Designing a minibinder against an XhlA family hemolysin

The target is a hemolysin XhlA family protein from an unclassified Exiguobacterium, possibly just one domain of it.

Target sequence: MDQQWIDFIERMTRIETKLDVLANVKDTADKAQADATRANHRLDDMARRLEELSANTQGIVARAWTLASPVITGIVVWWITTK

The site is a long, mostly helical stretch from target Asp2 to Ser54, mixing hydrophobic, polar and charged side chains. Our binder is a helical protein of 94 residues.

Starting design: MRAYVKSKLDQLIEAKKQTKKRKKMTKKNKKHSKKILKIAKKHSEPLAKIVRKHIRDFSRDIRHYAATEDDLQDDIEYLEEVLSSPYFKPFLDA

Computed backbone of the complex, before any changes:
Amino acid sequence: MDQQWIDFIERMTRIETKLDVLANVKDTADKAQADATRANHRLDDMARRLEELSANTQGIVARAWTLASPVITGIVVWWITTK
Amino acid sequence: MRAYVKSKLDQLIEAKKQTKKRKKMTKKNKKHSKKILKIAKKHSEPLAKIVRKHIRDFSRDIRHYAATEDDLQDDIEYLEEVLSSPYFKPFLDA
Repeated sequence: MDQQWIDFIERMTRIETKLDVLANVKDTADKAQADATRANHRLDDMARRLEELSANTQGIVARAWTLASPVITGIVVWWITTK
Repeated sequence: MRAYVKSKLDQLIEAKKQTKKRKKMTKKNKKHSKKILKIAKKHSEPLAKIVRKHIRDFSRDIRHYAATEDDLQDDIEYLEEVLSSPYFKPFLDA
């Protein structure tokens, strides 16, 4: 039997095995990708909600200071002008 | 025999396309997770731990495809040469 023919048969067997391996893991790989996409979406929602909460908390503090600042300024002005 | 070899060549070409698509999606998913990690680290270490574990688990899950990718092009080129070879032509056409 020709050596190139023997090599061909062996190579085709390895190719078939490789294709079978890829077919066997296809569903698992597709599932892993779908799960990763879904997890990223949920984690992105959670992270962005935390970022919004942080920004809103800073805004609430700034708004409180903005509202309180005119009152404090008015008290100081009153104090200066009556004494 | 020619039909058989051609069938396997077509399967290899399709497998290479699917592998390339999955590698692209893997890179996109990892990039997205790393952006989420940056945000999580600023605000919540418990969430950052969850995202780090997610990245590790996903990387582990895709390892099998990485092991088979490097040989697909060599196999494609081999079968293309076999289909065009005068040496194999009598057996392929028989």

All structures and binding outcomes here are computed, and none has been measured. Each mutant is made from, and compared with, the current lead, initially the starting design. Substitutions are always in the binder.

1. What does L12M+H43M do to the first helix? Prediction: it underperforms badly in silico. In the lead, binder Leu12 rests against target Ile15 and Leu19, and binder His43 against target Glu51. The mutant cannot be placed reliably, so we cannot tell which flexible methionine is responsible.

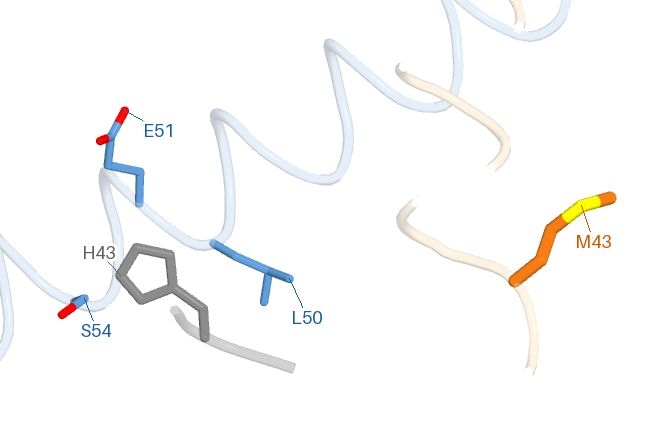
H43M overlaid on the earlier pose near target Leu50, Glu51 and Ser54, with old side chains gray, new ones orange and target residues blue. The close-ups each come from a single predicted structure, whose polar contacts are dashed; the discussion ignores those that don't recur across predictions.

2. How does R22Q+D75T+F91A fare? Prediction: it is strongly deleterious, leaving the binding mode uncertain. Binder Arg22 forms a salt bridge with target Asp30, binder Asp75 pairs with target Arg11 and Lys18, and binder Phe91 lies against target Trp5. The substitutions remove both charges and the ring together, so their costs cannot be separated.

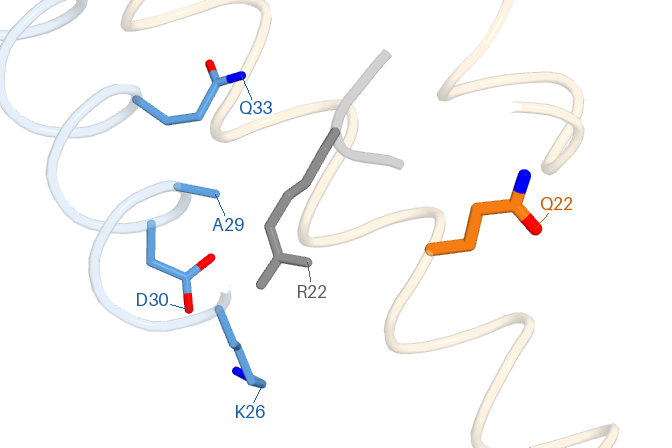
R22Q overlaid on the earlier pose near target Lys26, Ala29, Asp30 and Gln33.

3. What about I39M+F58Y+D74E? Prediction: it is neutral, and the lead stands. Binder Met39 extends beyond target Ala47 to Arg48 and Glu51, while the new hydroxyl at 58 hydrogen-bonds to target Gln33. Binder Glu74 loses the backbone-mediated hydrogen bond to target Arg11. These changes may offset each other, or each may matter little.

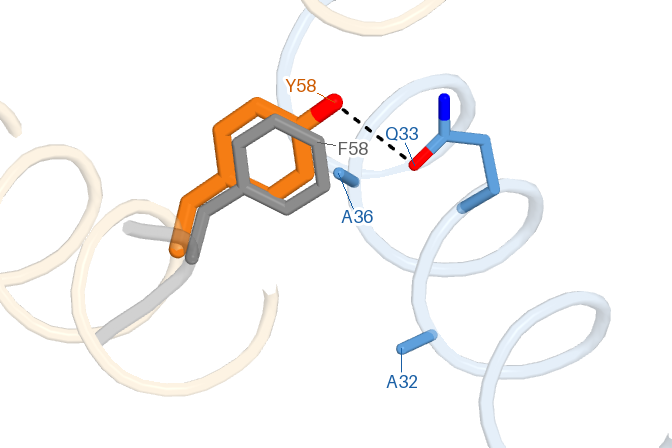
F58Y with target Ala32, Gln33 and Ala36.

4. Where does Q11E+H54R leave us? Prediction: it comes out far behind. Binder Gln11 lies against target Leu19, while His54, on the binder's second helix, touches target Ala36 and Leu43 and hydrogen-bonds to Asn40. Both positions become charged, but without a dependable model of the complex, contacts cannot explain the drop.

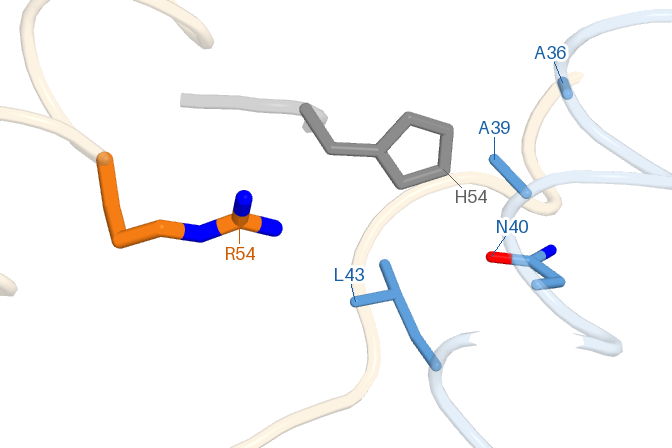
H54R overlaid on the earlier pose near target Ala36, Ala39, Asn40 and Leu43.

5. And Y4K+Q11N+L72F? Prediction: it is computed to be highly unfavorable. Binder Tyr4 touches target Met12 and hydrogen-bonds to Glu16, and binder Gln11 and Leu72 meet target Leu19 and Lys18, respectively. One ring goes, an amide shortens and another ring arrives. No trustworthy arrangement emerges to show which matters.

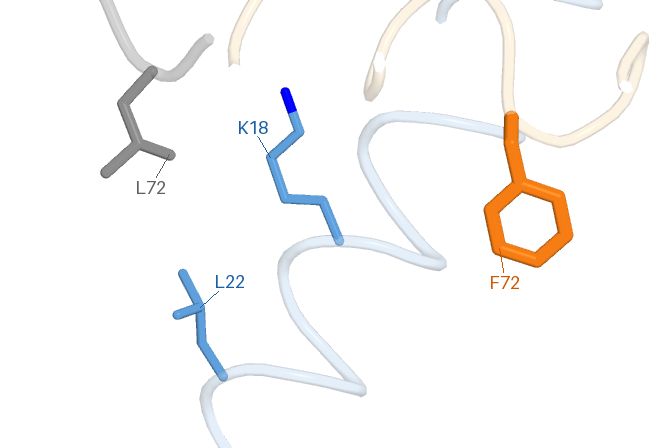
L72F overlaid on the earlier pose near target Lys18 and Leu22.

6. What follows from Y4F+A15G+F88S? Prediction: it finishes level with the lead and is set aside. Binder Phe4 still meets target Met12 and Glu16, without the hydrogen bond, and Gly15 only grazes target Leu22. Binder Ser88 gives up the contact with target Trp5 and Phe8. New contacts elsewhere, with target Leu19 and Lys26, may compensate.

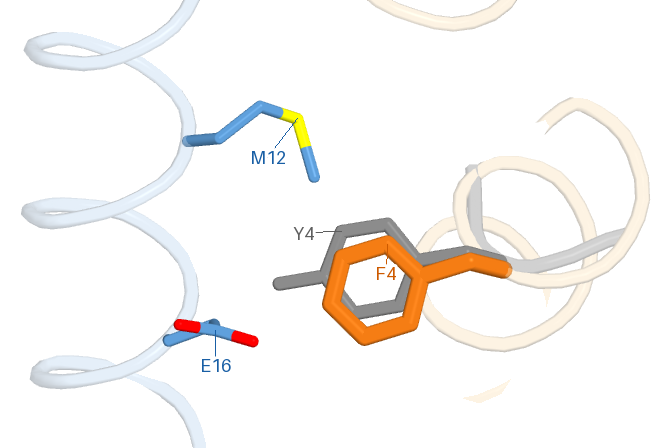
Y4F with target Met12 and Glu16, the old binder overlaid on the new pose.

7. Does Y4R+Q11V+A15W shift the balance? Prediction: there is no appreciable change, so the lead stays. Binder Arg4 forms a salt bridge with target Glu16, and Val11 keeps contact with target Leu19. Where alanine hardly reached, binder Trp15 spreads across target Leu19, Leu22, Ala23 and Lys26. Contacts with target Met12 and Lys18 lapse at binder positions 4 and 72, perhaps canceling any gain.

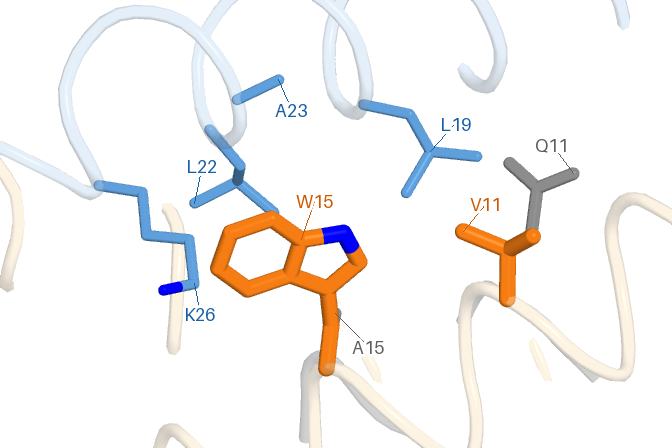
A15W and Q11V with target Leu19, Leu22, Ala23 and Lys26.

8. What happens with L12F+I36T+L47R? Prediction: it falls well behind, with no reliable placement. Binder Leu12 sits against target Ile15 and Leu19, binder Ile36 against target Asn40, Leu43 and Asp44, and binder Leu47 against target Ala47. Added bulk, polarity or charge could each disturb these aliphatic contacts.

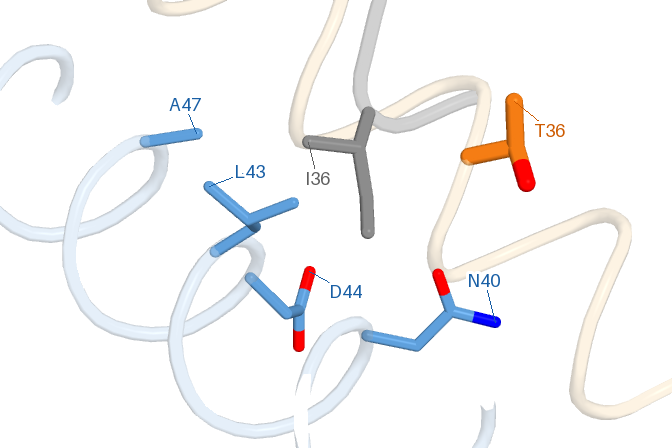
I36T overlaid on the earlier pose near target Asn40, Leu43, Asp44 and Ala47.

9. How does Y4F+R22Q+I36L compare? Prediction: it is neutral and is not kept. Binder Gln22 trades the salt bridge for hydrogen bonds to target Asp30 and Gln33. Meanwhile, binder Phe4 loses target Glu16, and binder Leu36 loses target Asn40. Since R22Q is tolerated here, the trouble in mutant 2 more likely involves D75T or F91A.

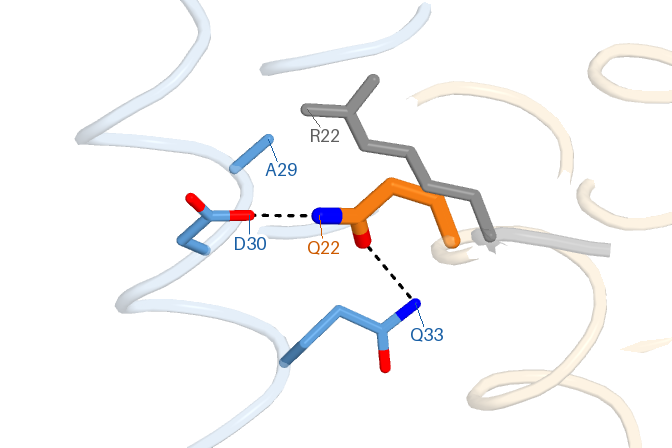
R22Q with target Ala29, Asp30 and Gln33, the old binder overlaid on the new pose.

10. What does R22Q+H32Q give? Prediction: it outperforms the lead in silico and replaces it, carrying both substitutions forward. Binder Gln22 again hydrogen-bonds to target Asp30 and Gln33, plausibly because an amide can both donate and accept. Binder Gln32 touches target Asn40, as histidine did. The visible change is at 22, but neither substitution is tested alone.

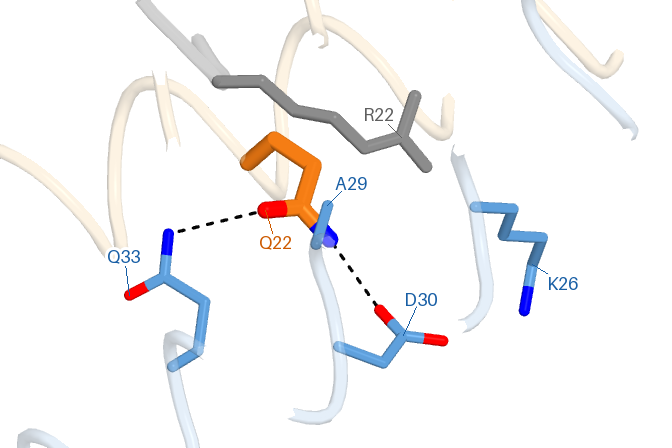
R22Q with target Lys26, Ala29, Asp30 and Gln33.

11. What comes of Q18H+H54R+F88M? Prediction: it comes out ahead and becomes the current lead, retaining all three. Binder His18 keeps contact with target Lys26 and adds a hydrogen bond to Asp30. Binder Arg54 preserves the bond to target Asn40 and donates another to the backbone of Ala36, while binder Met88 covers target Trp5 and Phe8 as phenylalanine did. The added hydrogen bonds may explain the gain. H54R also appears in mutant 4, so its effect evidently depends on context, or the cost there lies with Q11E.

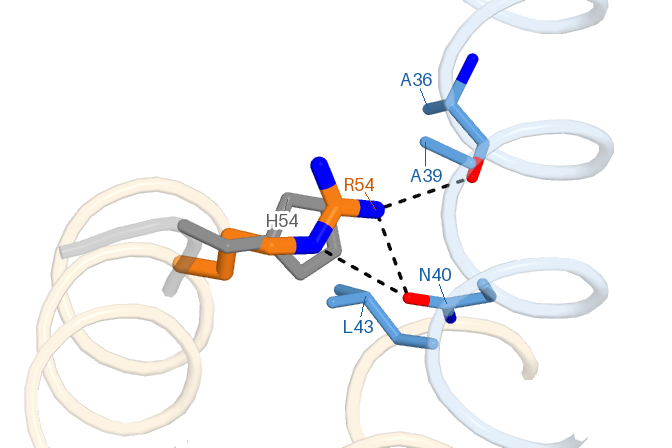
H54R with target Ala36, Ala39, Asn40 and Leu43, the old binder overlaid on the new pose.

12. Does I39V+K42R+T68Q alter the picture? Prediction: it ties with the lead, which stays. Binder Arg42 forms a salt bridge with target Glu51, which lysine scarcely reached. The smaller binder Val39 loses target Arg48, and binder Gln68 only brushes target Leu22. An exposed salt bridge competes with water and may add little.

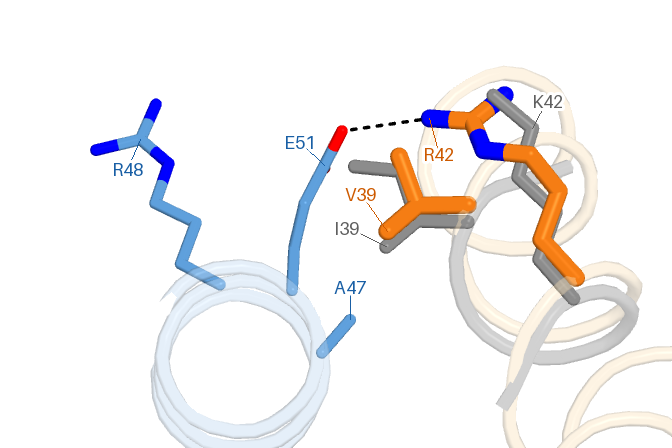
I39V and K42R with target Ala47, Arg48 and Glu51.

13. How about T26N+Y87H? Prediction: it is neutral and is not adopted. Binder Asn26 loses threonine's hydrogen bond to target Gln33. His87, in a binder loop, loses tyrosine's bond to target Asp2 and only skims Gln4. Both bonds appear dispensable, although a new contact between binder Phe58 and target Asn40 may help.

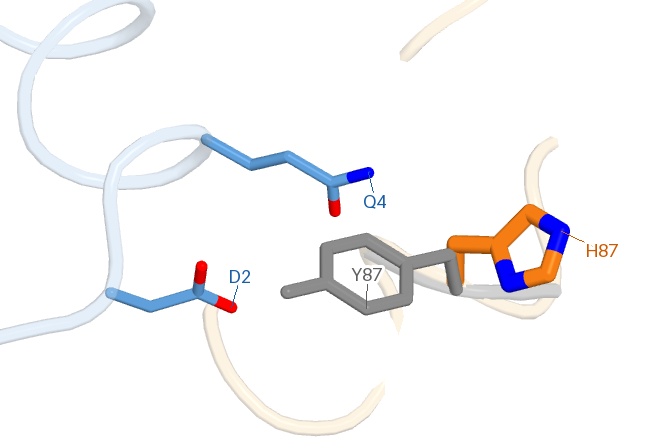
Y87H with target Asp2 and Gln4.

14. What is the effect of Q22N+R54F? Prediction: it is severely deleterious, and the complex becomes uncertain. The shorter asparagine may not reach target Asp30 and Gln33 as binder Gln22 does. Phenylalanine cannot supply the hydrogen bond to target Asn40 that both histidine and arginine provide at binder position 54. Either could account for the result.

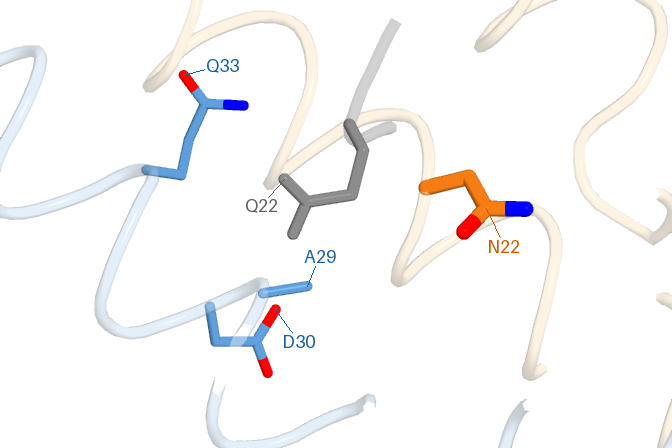
Q22N overlaid on the earlier pose near target Ala29, Asp30 and Gln33.

15. What does E14A+M25G+T26N bring? Prediction: it performs much like the lead and is set aside. Binder position 14 has no consistent target contact either way. Binder Gly25 gives up most of methionine's contact with target Gln33, while binder Asn26 bonds to that residue through a backbone interaction. The methionine seems to contribute little.

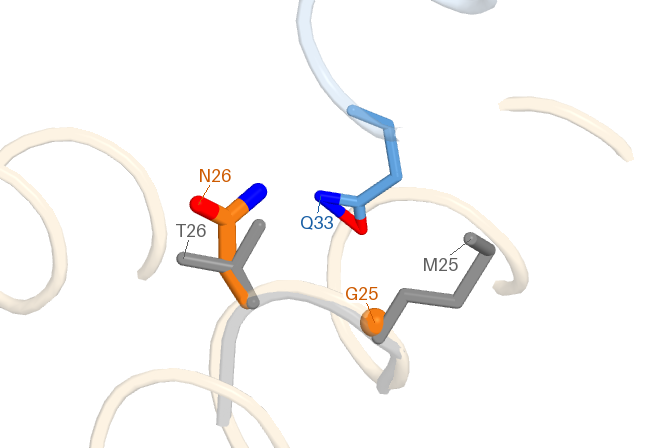
T26N and M25G with target Gln33.

16. Where does K8L+Q32T+H43K land? Prediction: it underperforms by a wide margin in silico. Binder Leu8 keeps target Met12 but loses Glu16, and binder Thr32 settles against target Asn40. Binder Lys43 leaves target Leu50 and Glu51 for Trp65, while binder Arg54 loses its backbone bond to target Ala36 and its contact with Leu43. These scattered changes suggest a shifted interface, with no single culprit.

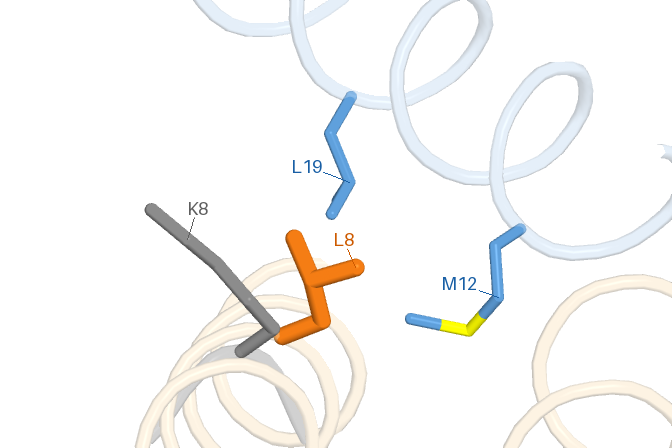
K8L with target Met12 and Leu19, the old binder overlaid on the new pose.

17. And T26N+I39V together? Prediction: the pair is neutral, leaving the lead in place. Binder Asn26 makes only glancing contact with target Gln33, and binder Val39 keeps target Ala47 and Glu51 but loses Arg48. With no compensating gain in sight, both positions appear forgiving.

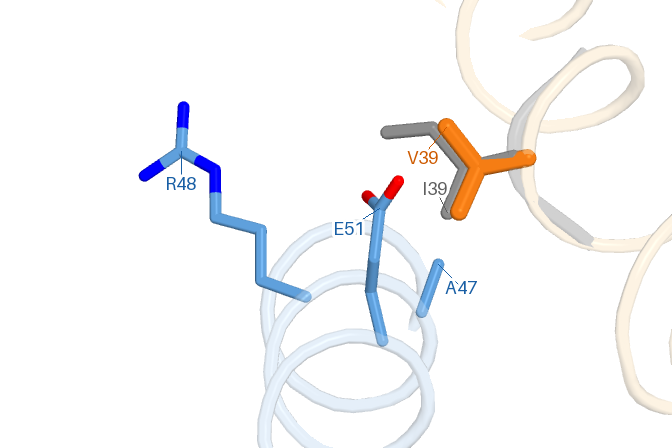
I39V with target Ala47, Arg48 and Glu51.

18. How does Q11E+M25L+F58Y turn out? Prediction: it comes out even and is not kept. Binder Glu11 and Leu25 maintain their contacts with target Leu19 and Gln33, respectively. Binder Tyr58 exchanges contact with target Ala36 for a hydrogen bond to Asn40. Both substitutions from mutant 4 have now been tolerated in other settings, so that result may reflect their combination or background.

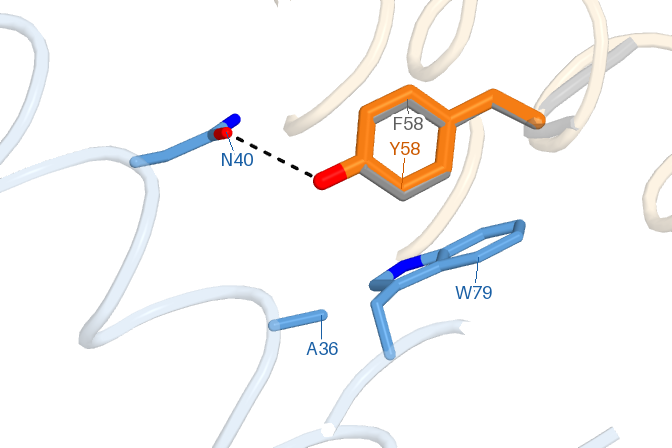
F58Y with target Ala36, Asn40 and Trp79, the old binder overlaid on the new pose.

The best design overall is mutant 11, carrying Q18H+R22Q+H32Q+H54R+F88M. It comes out far ahead of the start in the prediction, with a confidently modelled interface.

Final design: MRAYVKSKLDQLIEAKKHTKKQKKMTKKNKKQSKKILKIAKKHSEPLAKIVRKRIRDFSRDIRHYAATEDDLQDDIEYLEEVLSSPYMKPFLDA

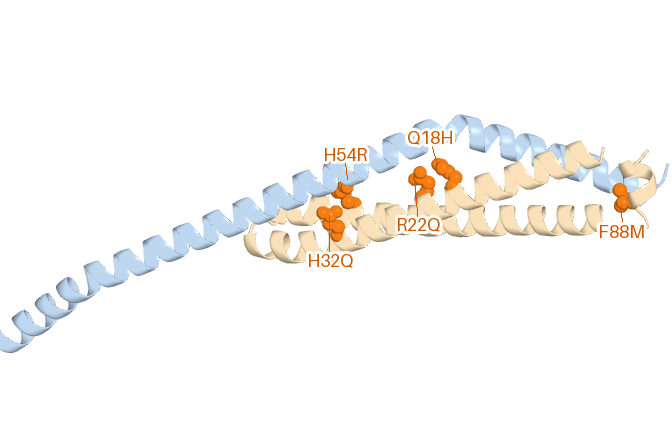
The final complex, with the target pale blue, the binder pale orange and side chains that differ from the start as orange spheres.

What does this target want? In the middle of the site, the predictions favor hydrogen-bonding side chains with enough reach: binder His18 for target Asp30, binder Gln22 for target Asp30 and Gln33, and binder Arg54 for target Asn40 and the Ala36 backbone.

On either side, they favor keeping hydrophobic contacts. Binder Leu12 and Leu79 cover the patch of target Met12, Ile15 and Leu19, while binder Tyr78, Val82, Met88 and Phe91 cover target Trp5 and Phe8. Further along, binder Ile36 and Leu47 meet target Leu43 and Ala47, with binder His43 against target Leu50 and Glu51. An acid at binder position 75 complements target Arg11 and Lys18.

Binder positions 15, 25, 26, 39, 58 and 87 tolerate change without predicted gain. The predictions discourage replacing binder Leu12, His43, Leu47 or Asp75, shortening Gln22, or putting a nonpolar ring at 54. Each warning rests on combined substitutions, so none is established for a single position.